User: The target is a DUF3299 domain-containing protein from Pseudomonadota.

Target sequence: MMKRLLLSLTFALFALPALAEVRTFDWLELIPEDELKLLQDQAVVDHDGEPVAPDYSESTPVLALNGAEGRLPGYIVPVTITEDNKISEFFVVPYFGACIHVPPPPPNQIVFAAPKEPIEMTEIWAAYWVYGKLEVKPTRNSVAQSHYVIEVEKVEPWE

Starting minibinder: SSEEKMHELMEFMKKIGEKYKELLEKSEGKDDEELEKELEKLFKEMGKLWRKYMPERIRERLEQQ

Here is the predicted structure of the unmutated complex.
Amino acid sequence: MMKRLLLSLTFALFALPALAEVRTFDWLELIPEDELKLLQDQAVVDHDGEPVAPDYSESTPVLALNGAEGRLPGYIVPVTITEDNKISEFFVVPYFGACIHVPPPPPNQIVFAAPKEPIEMTEIWAAYWVYGKLEVKPTRNSVAQSHYVIEVEKVEPWE
Amino acid sequence: SSEEKMHELMEFMKKIGEKYKELLEKSEGKDDEELEKELEKLFKEMGKLWRKYMPERIRERLEQQ
């Protein structure tokens, strides 16, 4: 009785699931810690109490994120549209209107995607989950510059 | 947590997106002077709030280290 109970407890400890839940990337974890500390020190207000935008003169990627799998919440900025009206190249940005109505974010706050299969047309005001593998890889085109690429597995509404 | 704050920000952005969509529908898809002024105002307000919110997000992210 006691031996079987002790073995069951040990088995239960090993049986606790290593949950394989999809990790959610935080846009701020794409910023190196030393840059985050610098941004924190620059986060001041002007004479009218308005926040002063940080100086993004240097923007670098987090190298340890290369190959990380997860999902990124964001807005889709189409770059290339196929003849059948699908998106073959796009950026993911943390706020809508970036690169369209307002300037692009810094390169460590933009992620490029060129999925093997083009995705269905999206709405610029709608948020999406972009699932896939994040890579530290520079991209530059006429729309924006990014330090990251995501190898897209799927895209779905954020809801 | 930092993830909870990101979710709150996404909910806020969803409300801004709904307002954006309403403005486009009100114009019936036509670009006019009043629509442009309302869009400029909308994105200016979004930018102010984003910059106001960012220091707290950064602080909370660093505290999780």

Model: All the structures and binding effects discussed here come from calculation, not from experiment.

User: Round 1 swaps binder Glu11 to Gln. The glutamate, on the first helix, lies against target Trp158. What happens?

Model: The predicted effect is neutral, so the starting design stays. Gln11 still meets Trp158, though binder Met10 loses target Tyr75. The contact with the tryptophan apparently needs no negative charge.

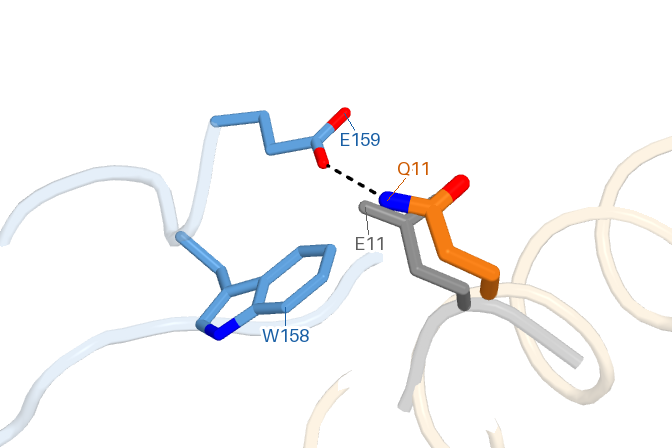
Binder Glu11 to Gln beside target Trp158 and Glu159, with the old side chain gray, the new one orange and target residues blue. Each close-up shows one of several predicted models, with close polar atoms joined by dashes; the description keeps to bonds found in a majority of the models.

User: In round 2, binder Gln65, the end residue touching target Glu33, becomes His. Does that matter?

Model: The calculation has no real preference, and Gln65 stays. His65 finds no lasting partner, which suggests that the original contact contributes little.

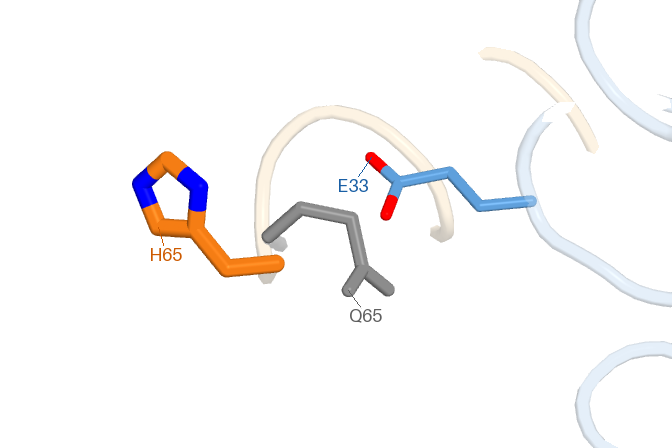
Binder Gln65 to His, with target Glu33.

User: Round 3 is Ile58 to Leu, on the binder's second helix. The isoleucine sits among target Leu28, Leu36, Leu39 and Gln40.

Model: This swap is disfavored by the calculation and dropped. Leu58 keeps Leu28 and Leu39 but loses Leu36 and Gln40. The two side chains are similarly greasy and differ in where they branch, so this patch probably selects for shape.

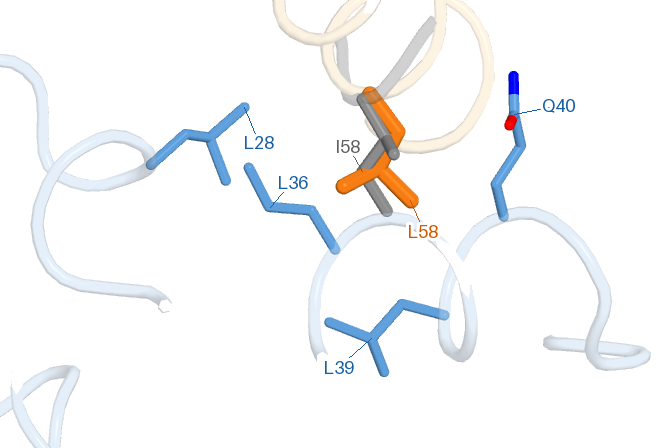
Binder Ile58 to Leu among target Leu28, Leu36, Leu39 and Gln40.

User: Round 4 combines binder Met13 to Ala, Lys21 to Arg and Phe43 to Asp. On the target, Met13 touches Tyr75 and Tyr95, Lys21 touches Trp125, and Phe43 covers Phe96, Gly97, His101 and Val102.

Model: The predicted effect is negative, and none is kept. Ala13 reaches only Tyr75, Arg21 retains Trp125, and Asp43 merely grazes His101 and Val102. Binder Tyr20 also loses its hydrogen bond to target His101. Reduced hydrophobic contact is a plausible cause, though no single swap can be blamed.

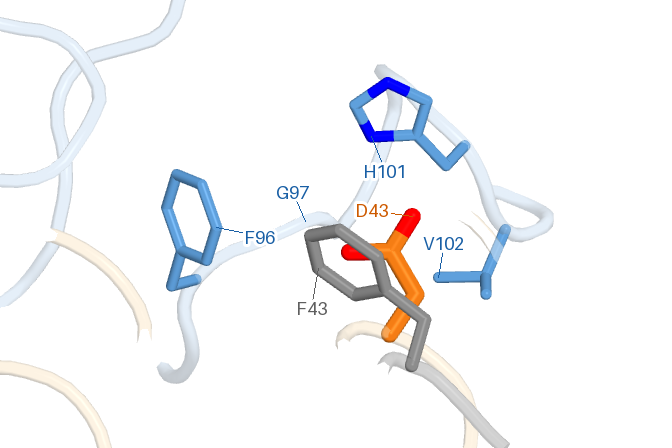
Binder Phe43 to Asp, with target Phe96, Gly97, His101 and Val102.

User: What about Pro55 to Arg in round 5? That proline, in the binder's second helix, rests against target Ala43.

Model: The calculation favors it, making this the best design so far. Arg55 contacts target Val44, while binder Lys48 and Met54 gain target Pro51 and Leu28, respectively. Hydrogen bonds from binder Ser2 to target Asp26 and binder Tyr20 to target His101 disappear, as does binder Met10's contact with target Tyr75. Proline constrains a helix's backbone, so replacing it may let this stretch settle better against the target.

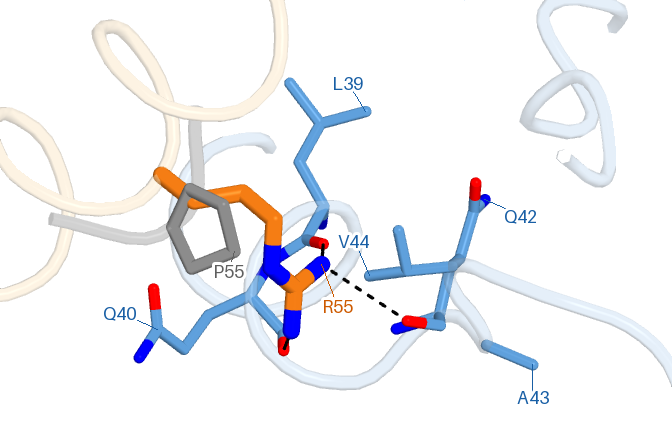
Binder Pro55 to Arg near target Leu39, Gln40, Gln42, Ala43 and Val44.

User: Round 6 brings binder Met13 to Gln, Gly47 to Tyr and Trp50 to Tyr. Met13 meets target Tyr75 and Tyr95, Gly47 hardly reaches Tyr95, and Trp50 lies against target Trp27, Pro94 and Tyr95.

Model: Together they leave the prediction about level and are set aside. Gln13 keeps its partners and hydrogen-bonds to the target backbone at Pro94 and Phe96. Tyr47 touches target Pro51, Tyr95 and Val102 and bonds to the backbone of Val52, while Tyr50 loses Trp27. The cost of burying polar groups may offset the new bonds.

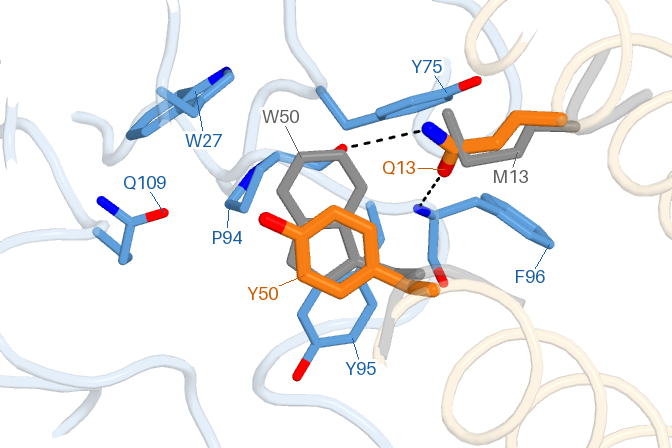
Binder Met13 to Gln and Trp50 to Tyr around target Trp27, Tyr75, Pro94, Tyr95 and Phe96.

User: Binder Arg61 forms a salt bridge with target Glu33. How does Arg61 to Glu fare in round 7?

Model: There is little predicted change, and Arg61 remains. Glu61 only brushes target Leu28 and Leu36, and binder Lys48 loses target Pro51, but binder Tyr20 regains its hydrogen bond to target His101. Either the bridge is worth little or its loss is compensated.

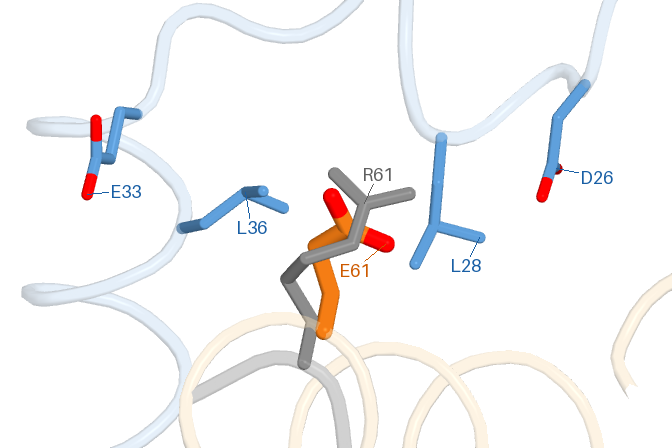
Binder Arg61 to Glu, with target Asp26, Leu28, Glu33 and Leu36.

User: Round 8 tries binder Arg55 to Lys, where the arginine touches target Val44.

Model: The two are about equal in the calculation, so Arg55 stays. Lys55 instead hydrogen-bonds to the target backbone at Gln40 and Gln42. This fits the idea that the earlier gain owes more to removing proline than to a particular arginine contact.

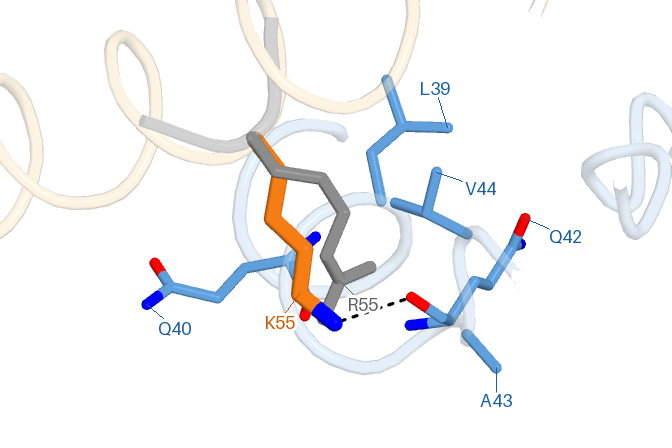
Binder Arg55 to Lys near target Gln40, Gln42 and Val44.

User: Round 9 is binder Arg57 to Thr. The arginine makes a salt bridge with target Asp26 and leans on target Leu28.

Model: The predicted effect is neutral, and the swap is not adopted. Thr57 keeps Leu28 without the bridge. Elsewhere some packing is lost, while binder Ser2 and Tyr20 recover their hydrogen bonds to target Asp26 and His101, perhaps balancing the losses.

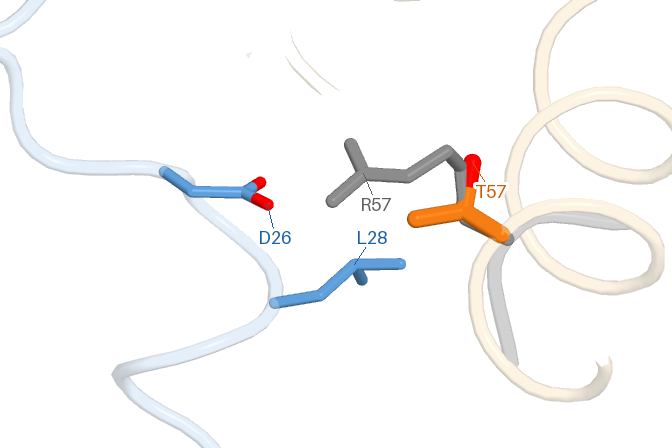
Binder Arg57 to Thr beside target Asp26 and Leu28.

User: And round 10, binder Met13 to Lys? The methionine lies against target Tyr75 and Tyr95.

Model: It is strongly disfavored by the calculation, so Met13 stays. Lys13 retains Tyr75 and hydrogen-bonds to the backbone of target Pro94, but loses Tyr95. Binder His7 also loses target Trp158. Since uncharged glutamine is tolerated here alongside other swaps, burying a charge among aromatic rings is the likely problem.

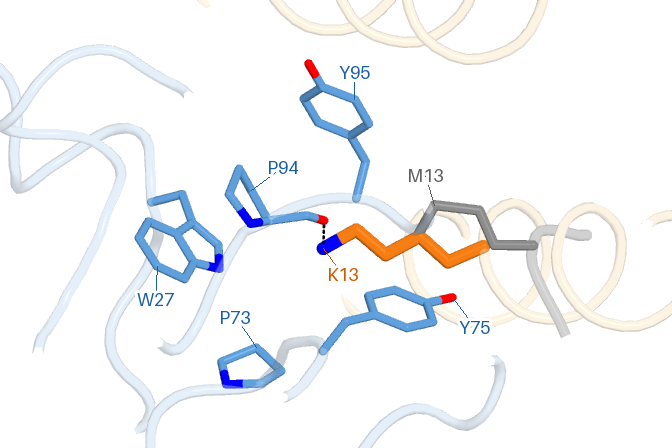
Binder Met13 to Lys among target Trp27, Pro73, Tyr75, Pro94 and Tyr95.

User: Round 11 swaps binder Phe43 to Leu. The ring currently contacts target Phe96, Gly97 and His101.

Model: The predicted effect is positive, and Leu43 joins Arg55 in the best design so far. Leucine keeps Phe96 and His101, and a salt bridge appears between binder Lys21 and target Glu123, although binder Tyr20 and Met46 lose target Ile124 and Tyr95. A smaller hydrophobic side chain may fit this target loop more comfortably, but the contacts alone do not settle it.

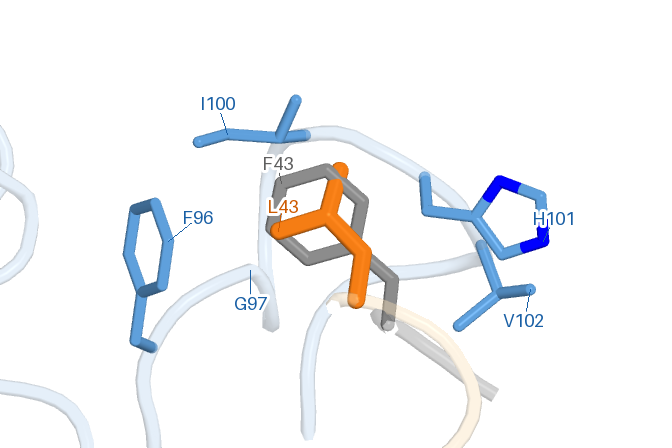
Binder Phe43 to Leu beside target Phe96, Gly97, Ile100, His101 and Val102.

User: Binder Tyr20, on the first helix, also touches target Phe96. What does Tyr20 to Leu do in round 12?

Model: It has a large negative predicted effect and is discarded. Leu20 still touches Phe96, so the contacts do not explain the drop. Tyrosine's broad ring or its hydroxyl may supply something leucine cannot.

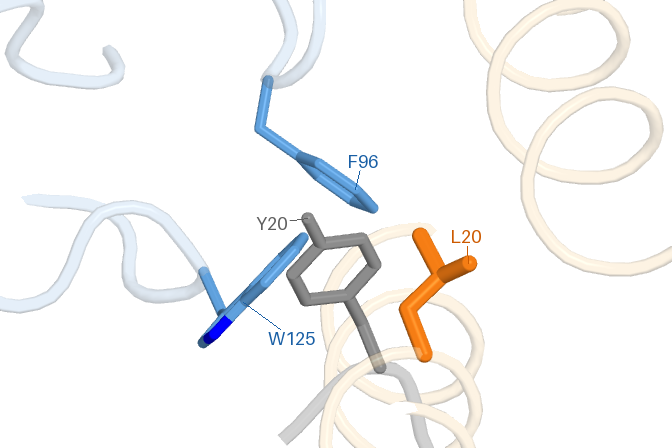
Binder Tyr20 to Leu, with target Phe96 and Trp125.

User: Round 13 combines binder Glu11 to Val, Arg51 to Leu and Met54 to Tyr. Glu11 touches target Trp158 near the like-charged Glu159, Arg51 meets target Pro54, and Met54 meets target Leu28.

Model: The calculation heavily disfavors the set, and it is dropped. The new residues keep Trp158, Pro54 and Leu28, and Tyr54 adds target Ile31. However, the salt bridges from binder Lys21 to target Glu123 and binder Arg61 to target Glu33 vanish. Those losses may contribute, as may valine's poor fit to helices, but the swaps cannot be separated here.

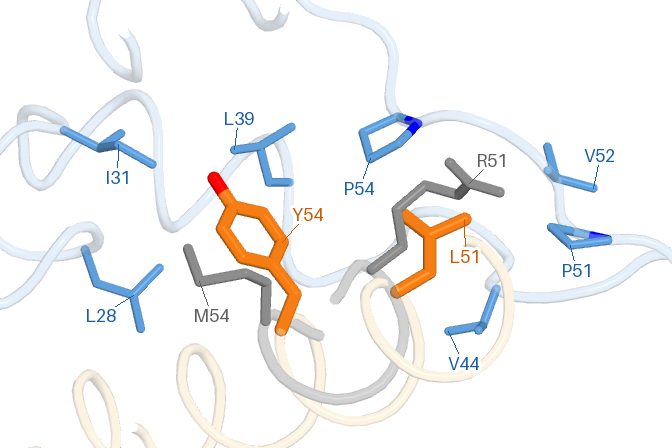
Binder Met54 to Tyr and Arg51 to Leu near target Leu28, Ile31 and Pro54.

User: Round 14 has binder Phe12 to Lys, Gly47 to Ala and Trp50 to Tyr. Phe12 has no consistent target partner, Gly47 skims target Tyr95, and Trp50 contacts target Trp27, Pro94 and Tyr95.

Model: This combination is favored by the calculation, and all three enter the best design so far. Lys12 stays off the target, Ala47 nestles against target Pro51 and Tyr95, and Tyr50 keeps Pro94 and Tyr95. Binder Lys44 gains a salt bridge to target Glu50, and binder Met6 and Met46 pick up target Asp26 and Tyr95. Alanine may fill a small gap and steady the helix, and lysine may suit an exposed site, but the credit belongs to the group.

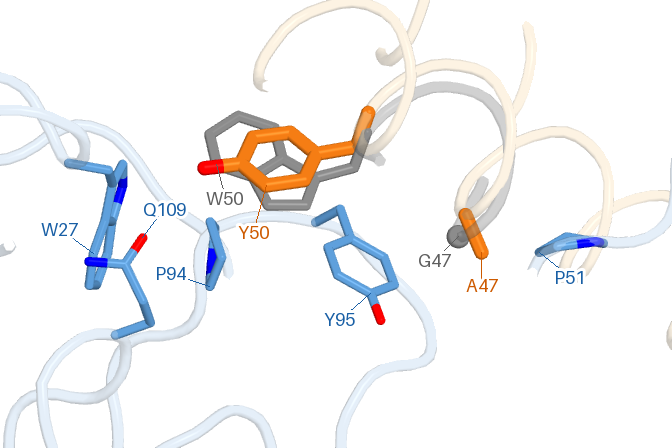
Binder Trp50 to Tyr and Gly47 to Ala around target Trp27, Pro51, Pro94 and Tyr95.

User: Round 15 is binder Met54 to Phe, at the contact with target Leu28.

Model: The prediction hardly moves, so Met54 remains. Phe54 reaches target Ile31 and Leu39 as well as Leu28, but binder Arg61 loses Leu28 and binder Lys48 loses a hydrogen bond to the backbone of target Gly49. Extra bulk seems to trade one contact for another.

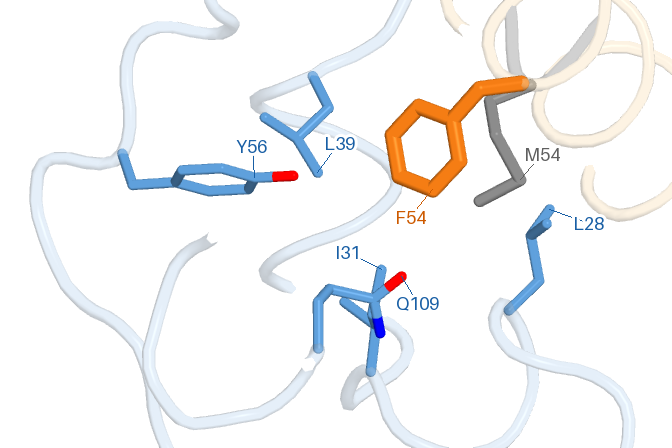
Binder Met54 to Phe near target Leu28, Ile31 and Leu39.

User: Binder Met6, early in the first helix, touches target Asp26 and Pro73. How about Met6 to Tyr in round 16?

Model: The predicted effect is negative, and methionine stays. Tyr6 keeps Pro73, exchanges Asp26 for target Trp27 and hydrogen-bonds to the backbone of target Pro94. Neighboring binder residues gain contacts too, so the contacts give no clear explanation. A rigid ring may be harder to accommodate than flexible methionine.

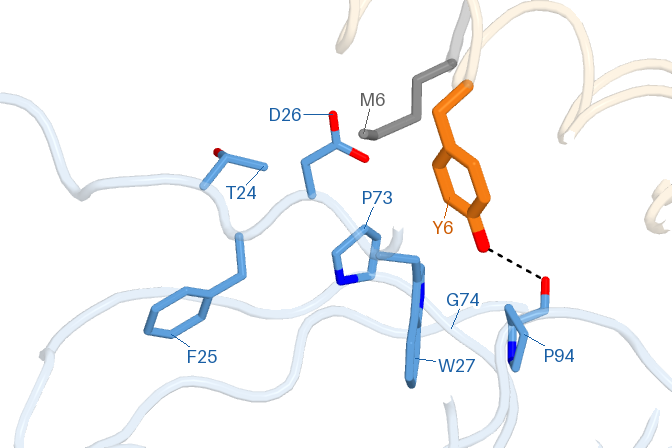
Binder Met6 to Tyr among target Asp26, Trp27, Pro73 and Pro94.

User: Round 17 tries binder Glu11 to Ile, where the glutamate rests on target Trp158.

Model: It is neither favored nor disfavored, leaving Glu11 in place. Ile11 holds the same contact, while binder Met6 loses target Asp26 and binder Lys48 loses its bond to target Gly49. With glutamine also tolerated, this position appears undemanding about polarity.

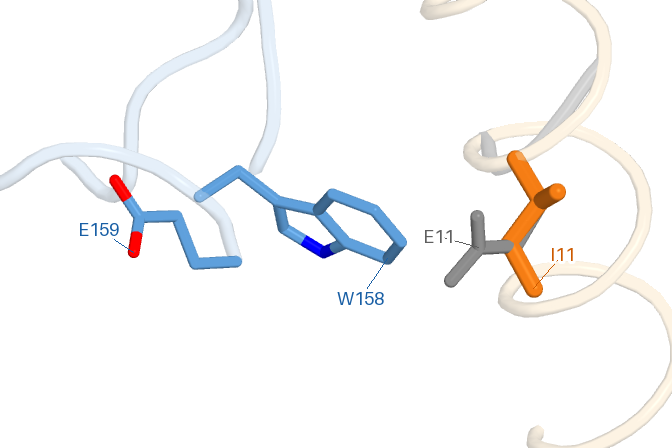
Binder Glu11 to Ile beside target Trp158 and Glu159.

User: In round 18 the swap is binder Leu24 to Val. The leucine touches target Trp125.

Model: The computed result is much the same, and Leu24 is retained. The shorter valine has no stable target contact, while binder Lys52 gains target Val44 and binder Arg61 loses target Leu28. Leucine's contact is probably peripheral.

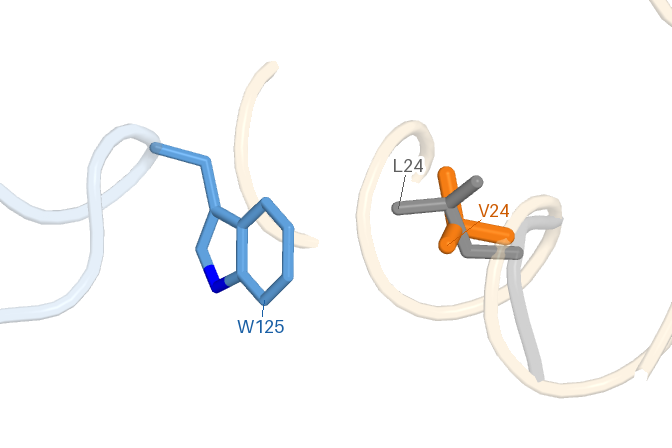
Binder Leu24 to Val, with target Trp125.

User: Round 19 combines binder Met6 to Arg, Arg55 to Leu and Arg57 to Met. On the target, Met6 touches Asp26 and Pro73, Arg55 touches Val44, and Arg57 pairs with Asp26 while contacting Leu28.

Model: The calculation disfavors these swaps, so none is carried forward. The binder shifts on the target, and Arg6 has no settled partner. Leu55 meets target Ala43, Pro51, Val52 and Ala53, and Met57 keeps only Leu28. Binder Arg51 gains hydrogen bonding to target Ala53, but binder His7, Met10 and Glu11 all leave target Trp158. Loosening the first helix plausibly outweighs the gains along the second.

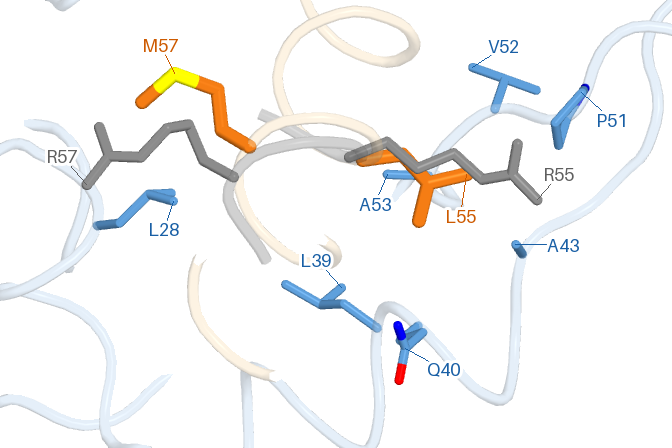
Binder Arg55 to Leu and Arg57 to Met near target Leu28, Ala43, Pro51, Val52 and Ala53.

User: Which design comes out best overall?

Model: The one from round 14, which the calculation favors over the start by a wide margin, with a confidently predicted interface. It carries Phe12 to Lys, Phe43 to Leu, Gly47 to Ala, Trp50 to Tyr and Pro55 to Arg.

Final sequence: SSEEKMHELMEKMKKIGEKYKELLEKSEGKDDEELEKELEKLLKEMAKLYRKYMRERIRERLEQQ

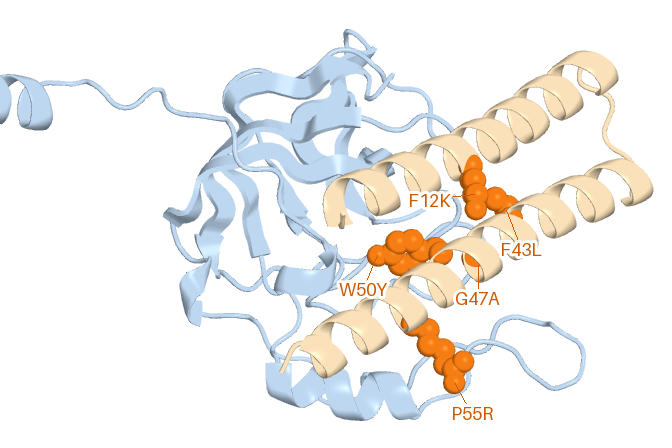
The final complex, with the target pale blue, the binder pale orange and side chains that differ from the start as orange spheres.

User: So what does this target want from a binder?

Model: The predictions favor well-fitted, uncharged side chains against its aromatic and leucine-rich patches. On the binder's first helix, that means flexible Met6 by target Pro73, Met13 against target Tyr75 and Tyr95, and aromatic Tyr20 by target Phe96 and Trp125. On the second, they favor Leu43 against target Phe96 and His101, and branched Ile58 among target Leu28, Leu36 and Leu39. Arginine or lysine is preferred to proline at binder position 55, while Lys12, Ala47 and Tyr50 are supported only as a set.

Binder positions 11, 24, 54, 57, 61 and 65 tolerate the single swaps tried, even where a salt bridge goes. The calculations argue most strongly against lysine at 13, leucine at 20, and the combination of Val11, Leu51 and Tyr54. They also disfavor tyrosine at 6, leucine at 58, and the sets containing Asp43 or Arg6. Added contacts alone do not reliably improve predicted binding; shape and the placement of charge appear to matter more.